# Antibody substitutions against UPF0235 protein DIU54_10785

The target is the bacterial UPF0235 protein DIU54_10785.

Target sequence: MADGIRPVDGGVRIDVRVTPRASRTAVEGVREGRLLVRVTAPPVDRAANDAVVEALADFFDTPRRHVRIVAGEKGRSKTIEITGLSADAAAARIARG

Starting antibody Fv, numbered sequentially along each chain: VH: EVQLVQSGPELKKPGASVKVSCKASGYTFEVAYTNWVRQAPGQGLEWMGWILTSNGETTYADDFKGRFVFSLDTSVSTAYLQISSLKAEDTAVYYCERDPHFDNWGQGTLVTVSS VL: DIQVTQSPSSLSASVGDRVTITCITSTDVRRRVNWYQQKPGKVPKLLISGASKLRPGVPSRFSGSGSGTDFTLTISSLQPEDVATYYCLQDKSEPDTFGQGTKVEIK

Predicted structure:
């Protein structure tokens, strides 16, 4: 399984690294076992986290509610769980850019 | 494969309460959303909200905030919908459904509210 | 809330006809539209997820297309067992929103 991407019952867990206050929102490739996610929101708890969830829901084409932060809510290194998305589908989407 | 089996039909008077059960038969609950959907007689489908099996977090559509309460008993793999202060306009079939979104439905529970 | 407008409200067609049902959302929902079939007296059944992904066991005469705000369910050759009400649902953002339904009948 690709670094930072692992299956769970009913979905996938993805380790991410967040850059807040970026000039644009983007989901980039994996570096050092973490998916790089840039958001324009400031690094205050709810704003940055909401922006990350929305960016990942858009990127993986899932309902927003299926994307949840399950670890690292207060840090830039987070674990994201996505319900209803397979690890293989997530890896394929990331590879496609 | 998980099946959702709902409790039987209910006949209630206005002002009463009802509790509809939705039991997942088979394996232990996975992390999933249990959605509730209402269908009044002869009408379309109406999304009510969900409860998350891992932590009991809920969301309700605006029309269902207040008298409608979702809950879980994970020891018996069952989700519940409780409706208090029943009104005639609550008469409907109530469906439960589990993620992945809307592809596993309970058989529906008819709740009839009449004097 | 995202408004979902389904058209037509009802239609009547002959066996073998191509049937098209449309959903329009008030805002961009990417591809987050699902299509359901509800036969009389039965529970809803998911036909299409994510605008175009045909669910296992669903006949290949059913297809879905669209993205953004305009979505279509097509039955390439209507069969007698396709008599039902069809619903689209957007699930991009809460509250999830059903279209009002399209009743399909055989002439």

All structures and binding effects described here are computational predictions, not measurements.

## Light-chain D91N

Should light-chain D91N be avoided?

Result: Yes, predicted binding drops sharply. Both side chains rest against target P63, but nearby light-chain R30 and R32 lose their original hydrogen bonds to the target backbone, and R32 picks up target A57 and D58. The negative charge of D91 may help position these arginines. The starting design remains the parent.

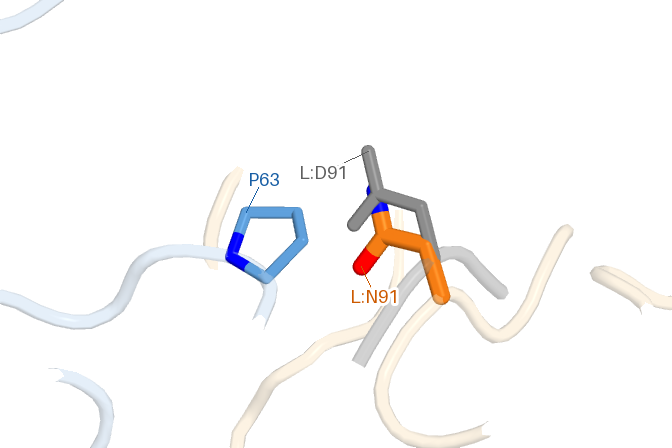
Light-chain D91N beside target P63, with the old side chain gray, the new one orange and target residues blue. In every panel, a dashed line is a polar contact in that particular model; the text counts only contacts that most of the models share.

## Heavy-chain F29S

Is the heavy-chain F29S mutant a stronger binder than the parent?

Result: Yes, it is predicted to be stronger. The phenylalanine has no consistent target contact, while serine just brushes target D9. Elsewhere, light-chain K53 gains a salt bridge to target D61, and light-chain R30 loses its hydrogen bonds to the target backbone. A small polar residue may suit the loop around D9, though so faint a contact explains little. This mutant becomes the parent.

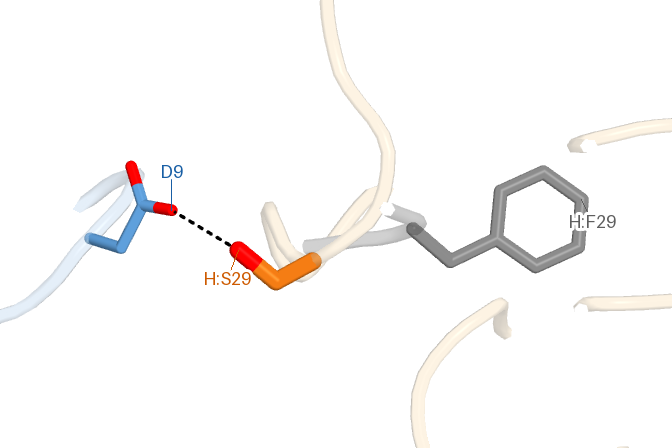
Heavy-chain F29S with target D9.

## Light-chain R30K

Relative to the parent, would light-chain R30K be expected to raise or lower binding?

Result: Raise it, most likely. Arginine forms salt bridges with target E54 and D58, whereas lysine keeps only the packing against D58. However, light-chain K92 now pairs with D58, so the smaller residue may give another side chain access to this acidic helix. R30K is carried forward.

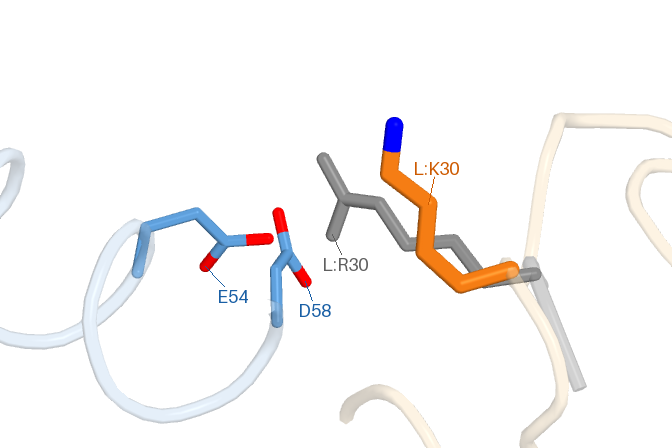
Light-chain R30K with target E54 and D58.

## Heavy-chain Y33G and F102Y, light-chain R32E

Is combining heavy-chain Y33G and F102Y with light-chain R32E a gain, a loss or neutral?

Result: A large predicted loss. The mutant cannot be placed reliably on the target, so its contacts are unknown. In the parent, Y33 lies against target R65 and H66, F102 grazes R65, and R32 forms a salt bridge with target D61. Removing the Y33 ring and bringing an acid toward D61 could both hurt, but their effects cannot be separated. The parent stays.

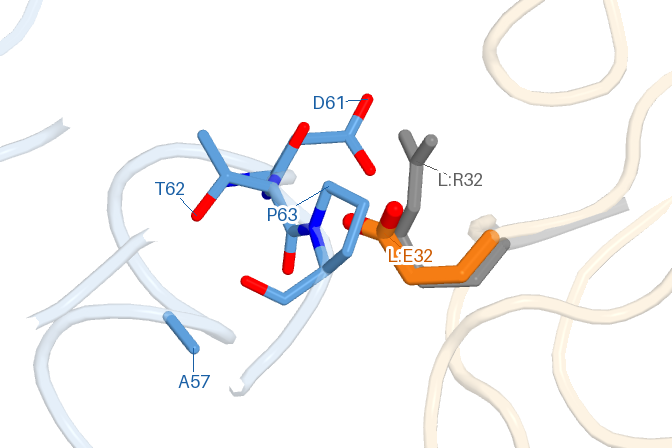
Light-chain R32E, with the mutant laid onto the parent's pose, near target A57, D61, T62 and P63.

## Heavy-chain V31L, light-chain K30R and D91E

What happens to binding with heavy-chain V31L plus light-chain K30R and D91E?

Result: Predicted binding becomes much weaker. L31 packs against target G10, E81 and T83, where valine makes only glancing contacts. R30 forms salt bridges with target D58 and D61, and E91 still meets target P63. Light-chain K92 loses its bridge to D58. Reversing the favorable R30K may contribute, but no substitution is isolated here, and the added contacts do not explain the drop. All three are discarded.

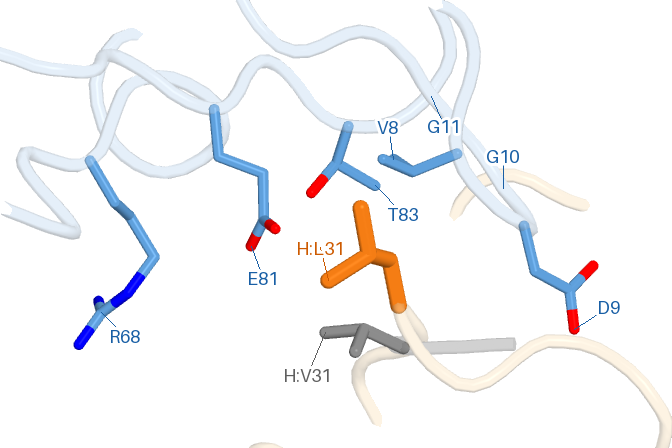
Heavy-chain V31L with target D9, G10, R68, E81 and T83.

## Heavy-chain L52F and D99E, light-chain E94D

Would you keep or drop a mutant with heavy-chain L52F and D99E and light-chain E94D?

Result: Keep it; modelled binding improves. F52 packs against target R68, which the parent's leucine does not reliably reach. E99 preserves the salt bridge to target R65 and the hydrogen bond to target H66, while D94 keeps its bridge to R65 but loses the packing. The new ring against an arginine is a plausible benefit, although the credit belongs to the set. This is the new parent.

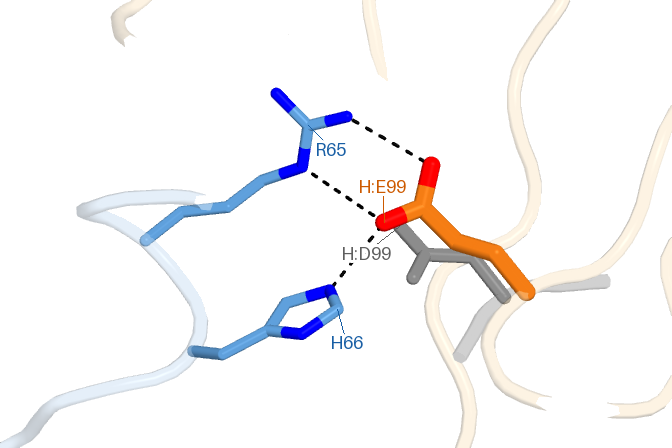
Heavy-chain D99E with target R65 and H66.

## Heavy-chain E99G

Should heavy-chain E99G be avoided?

Result: Yes, computed binding drops. Glycine gives up both the salt bridge to target R65 and the hydrogen bond to target H66, suggesting that this basic patch needs an acidic partner. E99 stays.

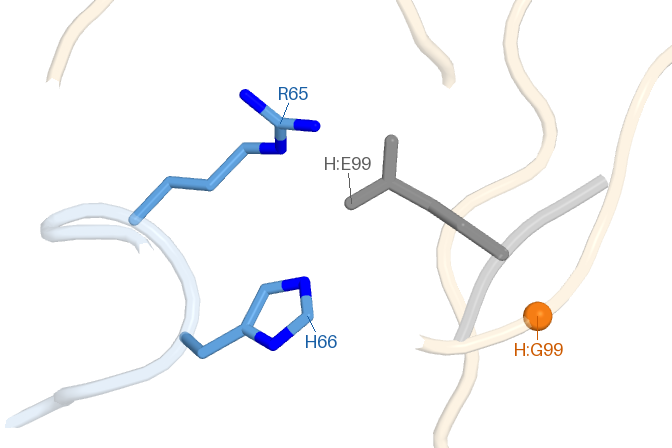
Heavy-chain E99G with target R65 and H66.

## Heavy-chain V31T

Does the heavy-chain V31T mutant bind more strongly than the parent?

Result: No, the two are predicted to be about equivalent. Valine packs against target D9, whereas threonine hydrogen-bonds to its backbone and side chain. Such bonds may only repay the cost of displacing water. The parent keeps V31.

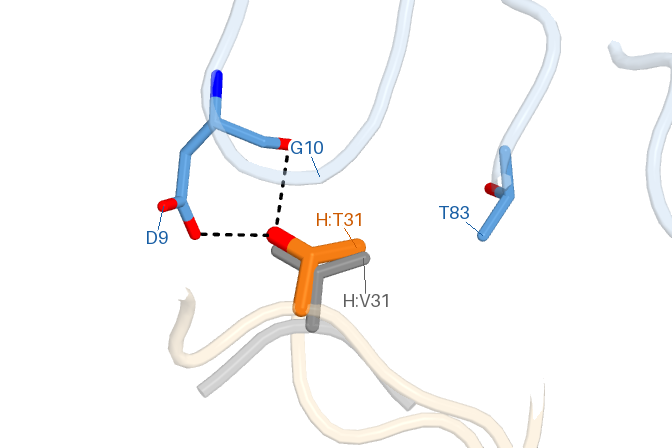
Heavy-chain V31T with target D9, G10 and T83.

## Heavy-chain Y33F

Would heavy-chain Y33F be expected to raise or lower binding?

Result: Neither; predicted binding is about the same. Phenylalanine loses the hydrogen bond to the backbone of target R65 but still lies against target R65, H66 and T83. The ring therefore seems to matter more than the hydroxyl. Y33 is retained.

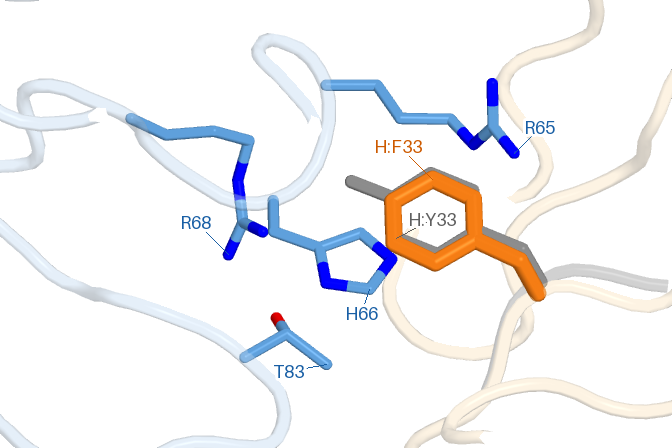
Heavy-chain Y33F with target R65, H66, R68 and T83.

## Heavy-chain E99Y, light-chain K30Y and R32I

Which label fits heavy-chain E99Y with light-chain K30Y and R32I: gain, loss or neutral?

Result: Loss, and by a wide predicted margin. Y99 contacts target H66 and G84 but cannot form the salt bridge to target R65. Y30 stays against target D58 and adds a hydrogen bond to target E54. I32 preserves the packing along target D61 to P63 without arginine's polar bonds to D61. Light-chain K53 and K92 also lose salt bridges. Packing appears to be a poor replacement for these charge pairs, and the parent stands.

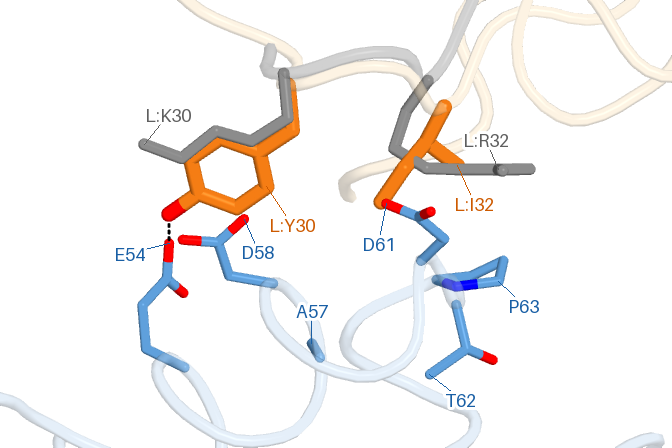
Light-chain R32I and K30Y with target E54, D58, D61, T62 and P63.

## Heavy-chain V31N

What consequence does heavy-chain V31N have for binding?

Result: Essentially none is predicted. Asparagine trades valine's packing against target D9 for hydrogen bonds to the backbone of target D9 and G10 and to target R68, E81 and T83. As with threonine, extra polar contacts bring no clear advantage, perhaps because water satisfies these groups equally well. V31 stays.

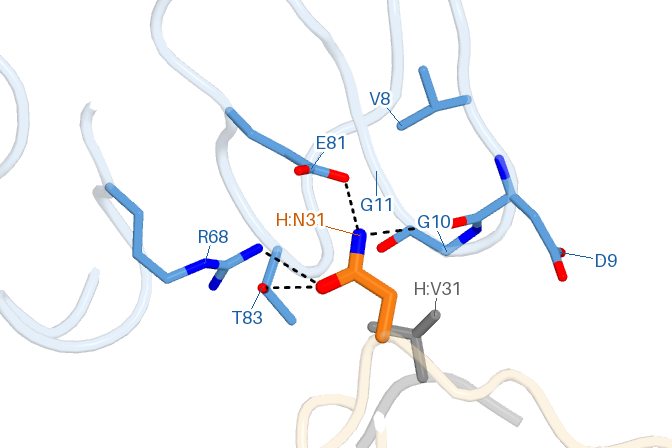
Heavy-chain V31N with target D9, G10, R68, E81 and T83.

## Heavy-chain W50Y

Would you keep or drop heavy-chain W50Y?

Result: Either way; computed binding hardly shifts. Both rings rest against target R65, so the smaller aromatic seems sufficient. The parent retains W50.

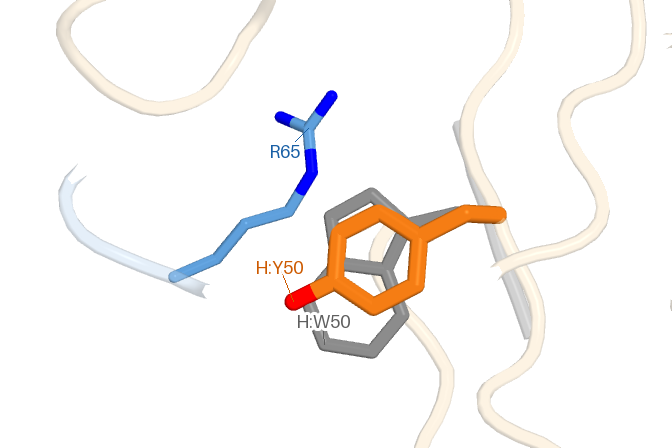
Heavy-chain W50Y with target R65.

## Heavy-chain P100T

Is heavy-chain P100T a substitution to avoid?

Result: Yes, binding is expected to fall. Proline fits against target H66, T83 and G84, while threonine only skims G84. Light-chain R32 also loses its packing against target P63. Proline probably supplies both a snug surface and a useful loop shape, and it stays.

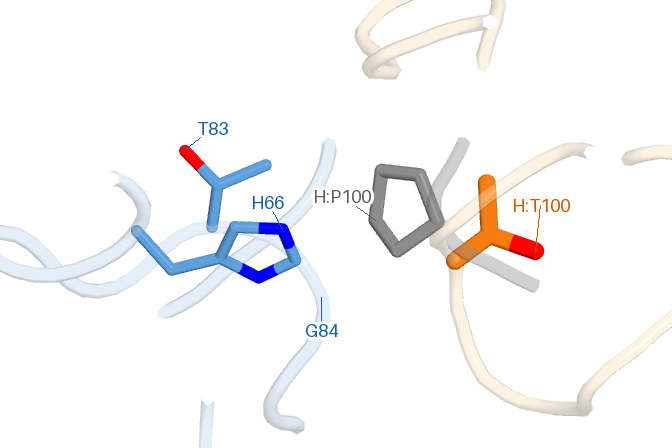
Heavy-chain P100T with target H66, T83 and G84.

## Heavy-chain H101P

Is the heavy-chain H101P mutant a stronger binder than the parent?

Result: No, modelled binding is comparable. Histidine scarcely reaches target G84, and proline has no lasting contact. Heavy-chain F102 gains packing against target P63 and H66 as light-chain R32 loses its own against P63, changes that may cancel. The parent is unchanged.

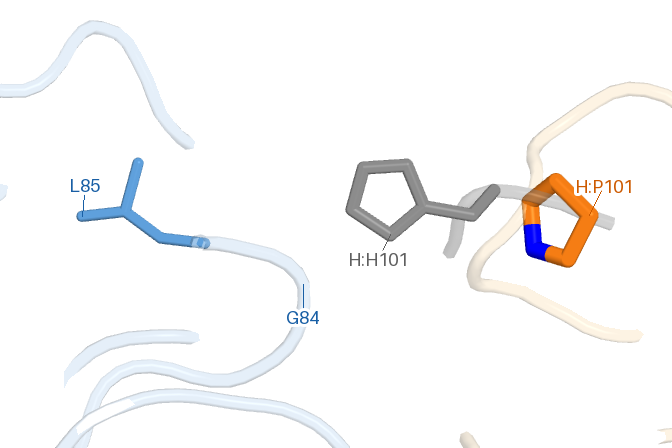
Heavy-chain H101P with target G84 and L85.

## Heavy-chain Y33N and P100K, light-chain R31K

Would heavy-chain Y33N and P100K with light-chain R31K raise or lower binding?

Result: They are predicted to lower it greatly, and no reliable bound arrangement emerges. In the parent, Y33 and P100 both press against target H66 and T83, while R31 only grazes target D61. Losing both rings is a likely cause, though the individual effects are unresolved. None is carried forward.

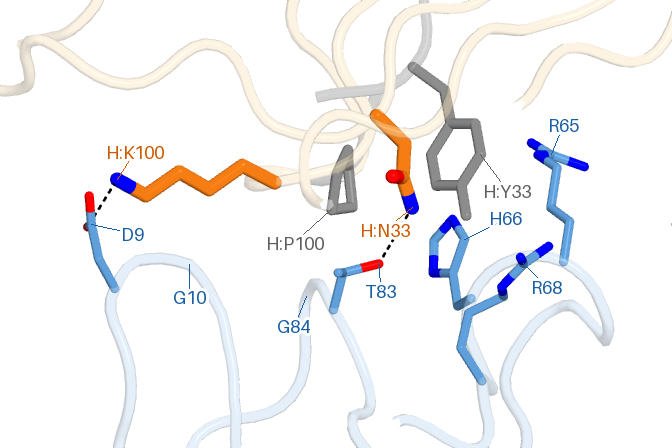
Heavy-chain Y33N and P100K with target R65, H66, R68, T83 and G84.

## The final design

The best design combines heavy-chain F29S, L52F and D99E with light-chain R30K and E94D, and is predicted to bind far better than the start.

Final sequence: VH: EVQLVQSGPELKKPGASVKVSCKASGYTSEVAYTNWVRQAPGQGLEWMGWIFTSNGETTYADDFKGRFVFSLDTSVSTAYLQISSLKAEDTAVYYCEREPHFDNWGQGTLVTVSS VL: DIQVTQSPSSLSASVGDRVTITCITSTDVKRRVNWYQQKPGKVPKLLISGASKLRPGVPSRFSGSGSGTDFTLTISSLQPEDVATYYCLQDKSDPDTFGQGTKVEIK

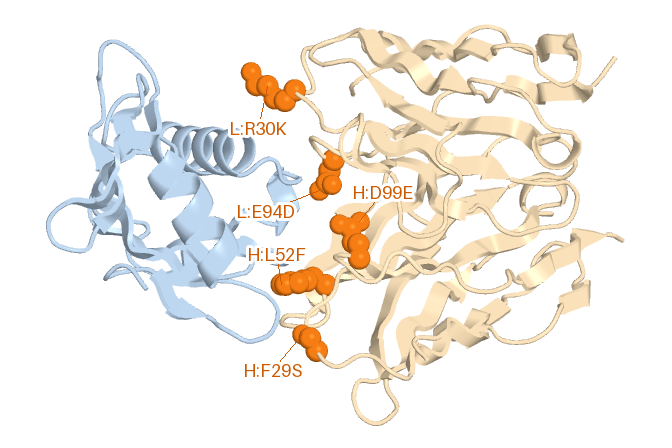
The final complex, with the target pale blue, the binder pale orange and side chains that differ from the start as orange spheres.

## What this target wants from a binder

Around target R65 and H66, the predictions favor acids and rings. Heavy-chain E99 and light-chain D94 and D96 pair with R65, while aromatics at heavy-chain 33 and 50 and proline at heavy-chain 100 supply packing. Tyrosine or phenylalanine serves at 33, and tryptophan or tyrosine at 50. Heavy-chain F52 adds contact with target R68, though its separate value is untested.

Opposite target E54, D58 and D61, they favor positive charge: light-chain K30, R32, K53 and K92, with lysine preferred to arginine at 30. Near target D9, serine is preferred to phenylalanine at heavy-chain 29, while valine, threonine and asparagine do about equally well at heavy-chain 31.

The predictions argue against neutralizing light-chain D91, removing the acid at heavy-chain 99 or replacing heavy-chain P100. Losing the ring at heavy-chain 33 or the arginine at light-chain 32 also looks risky, although that evidence comes only from combined substitutions.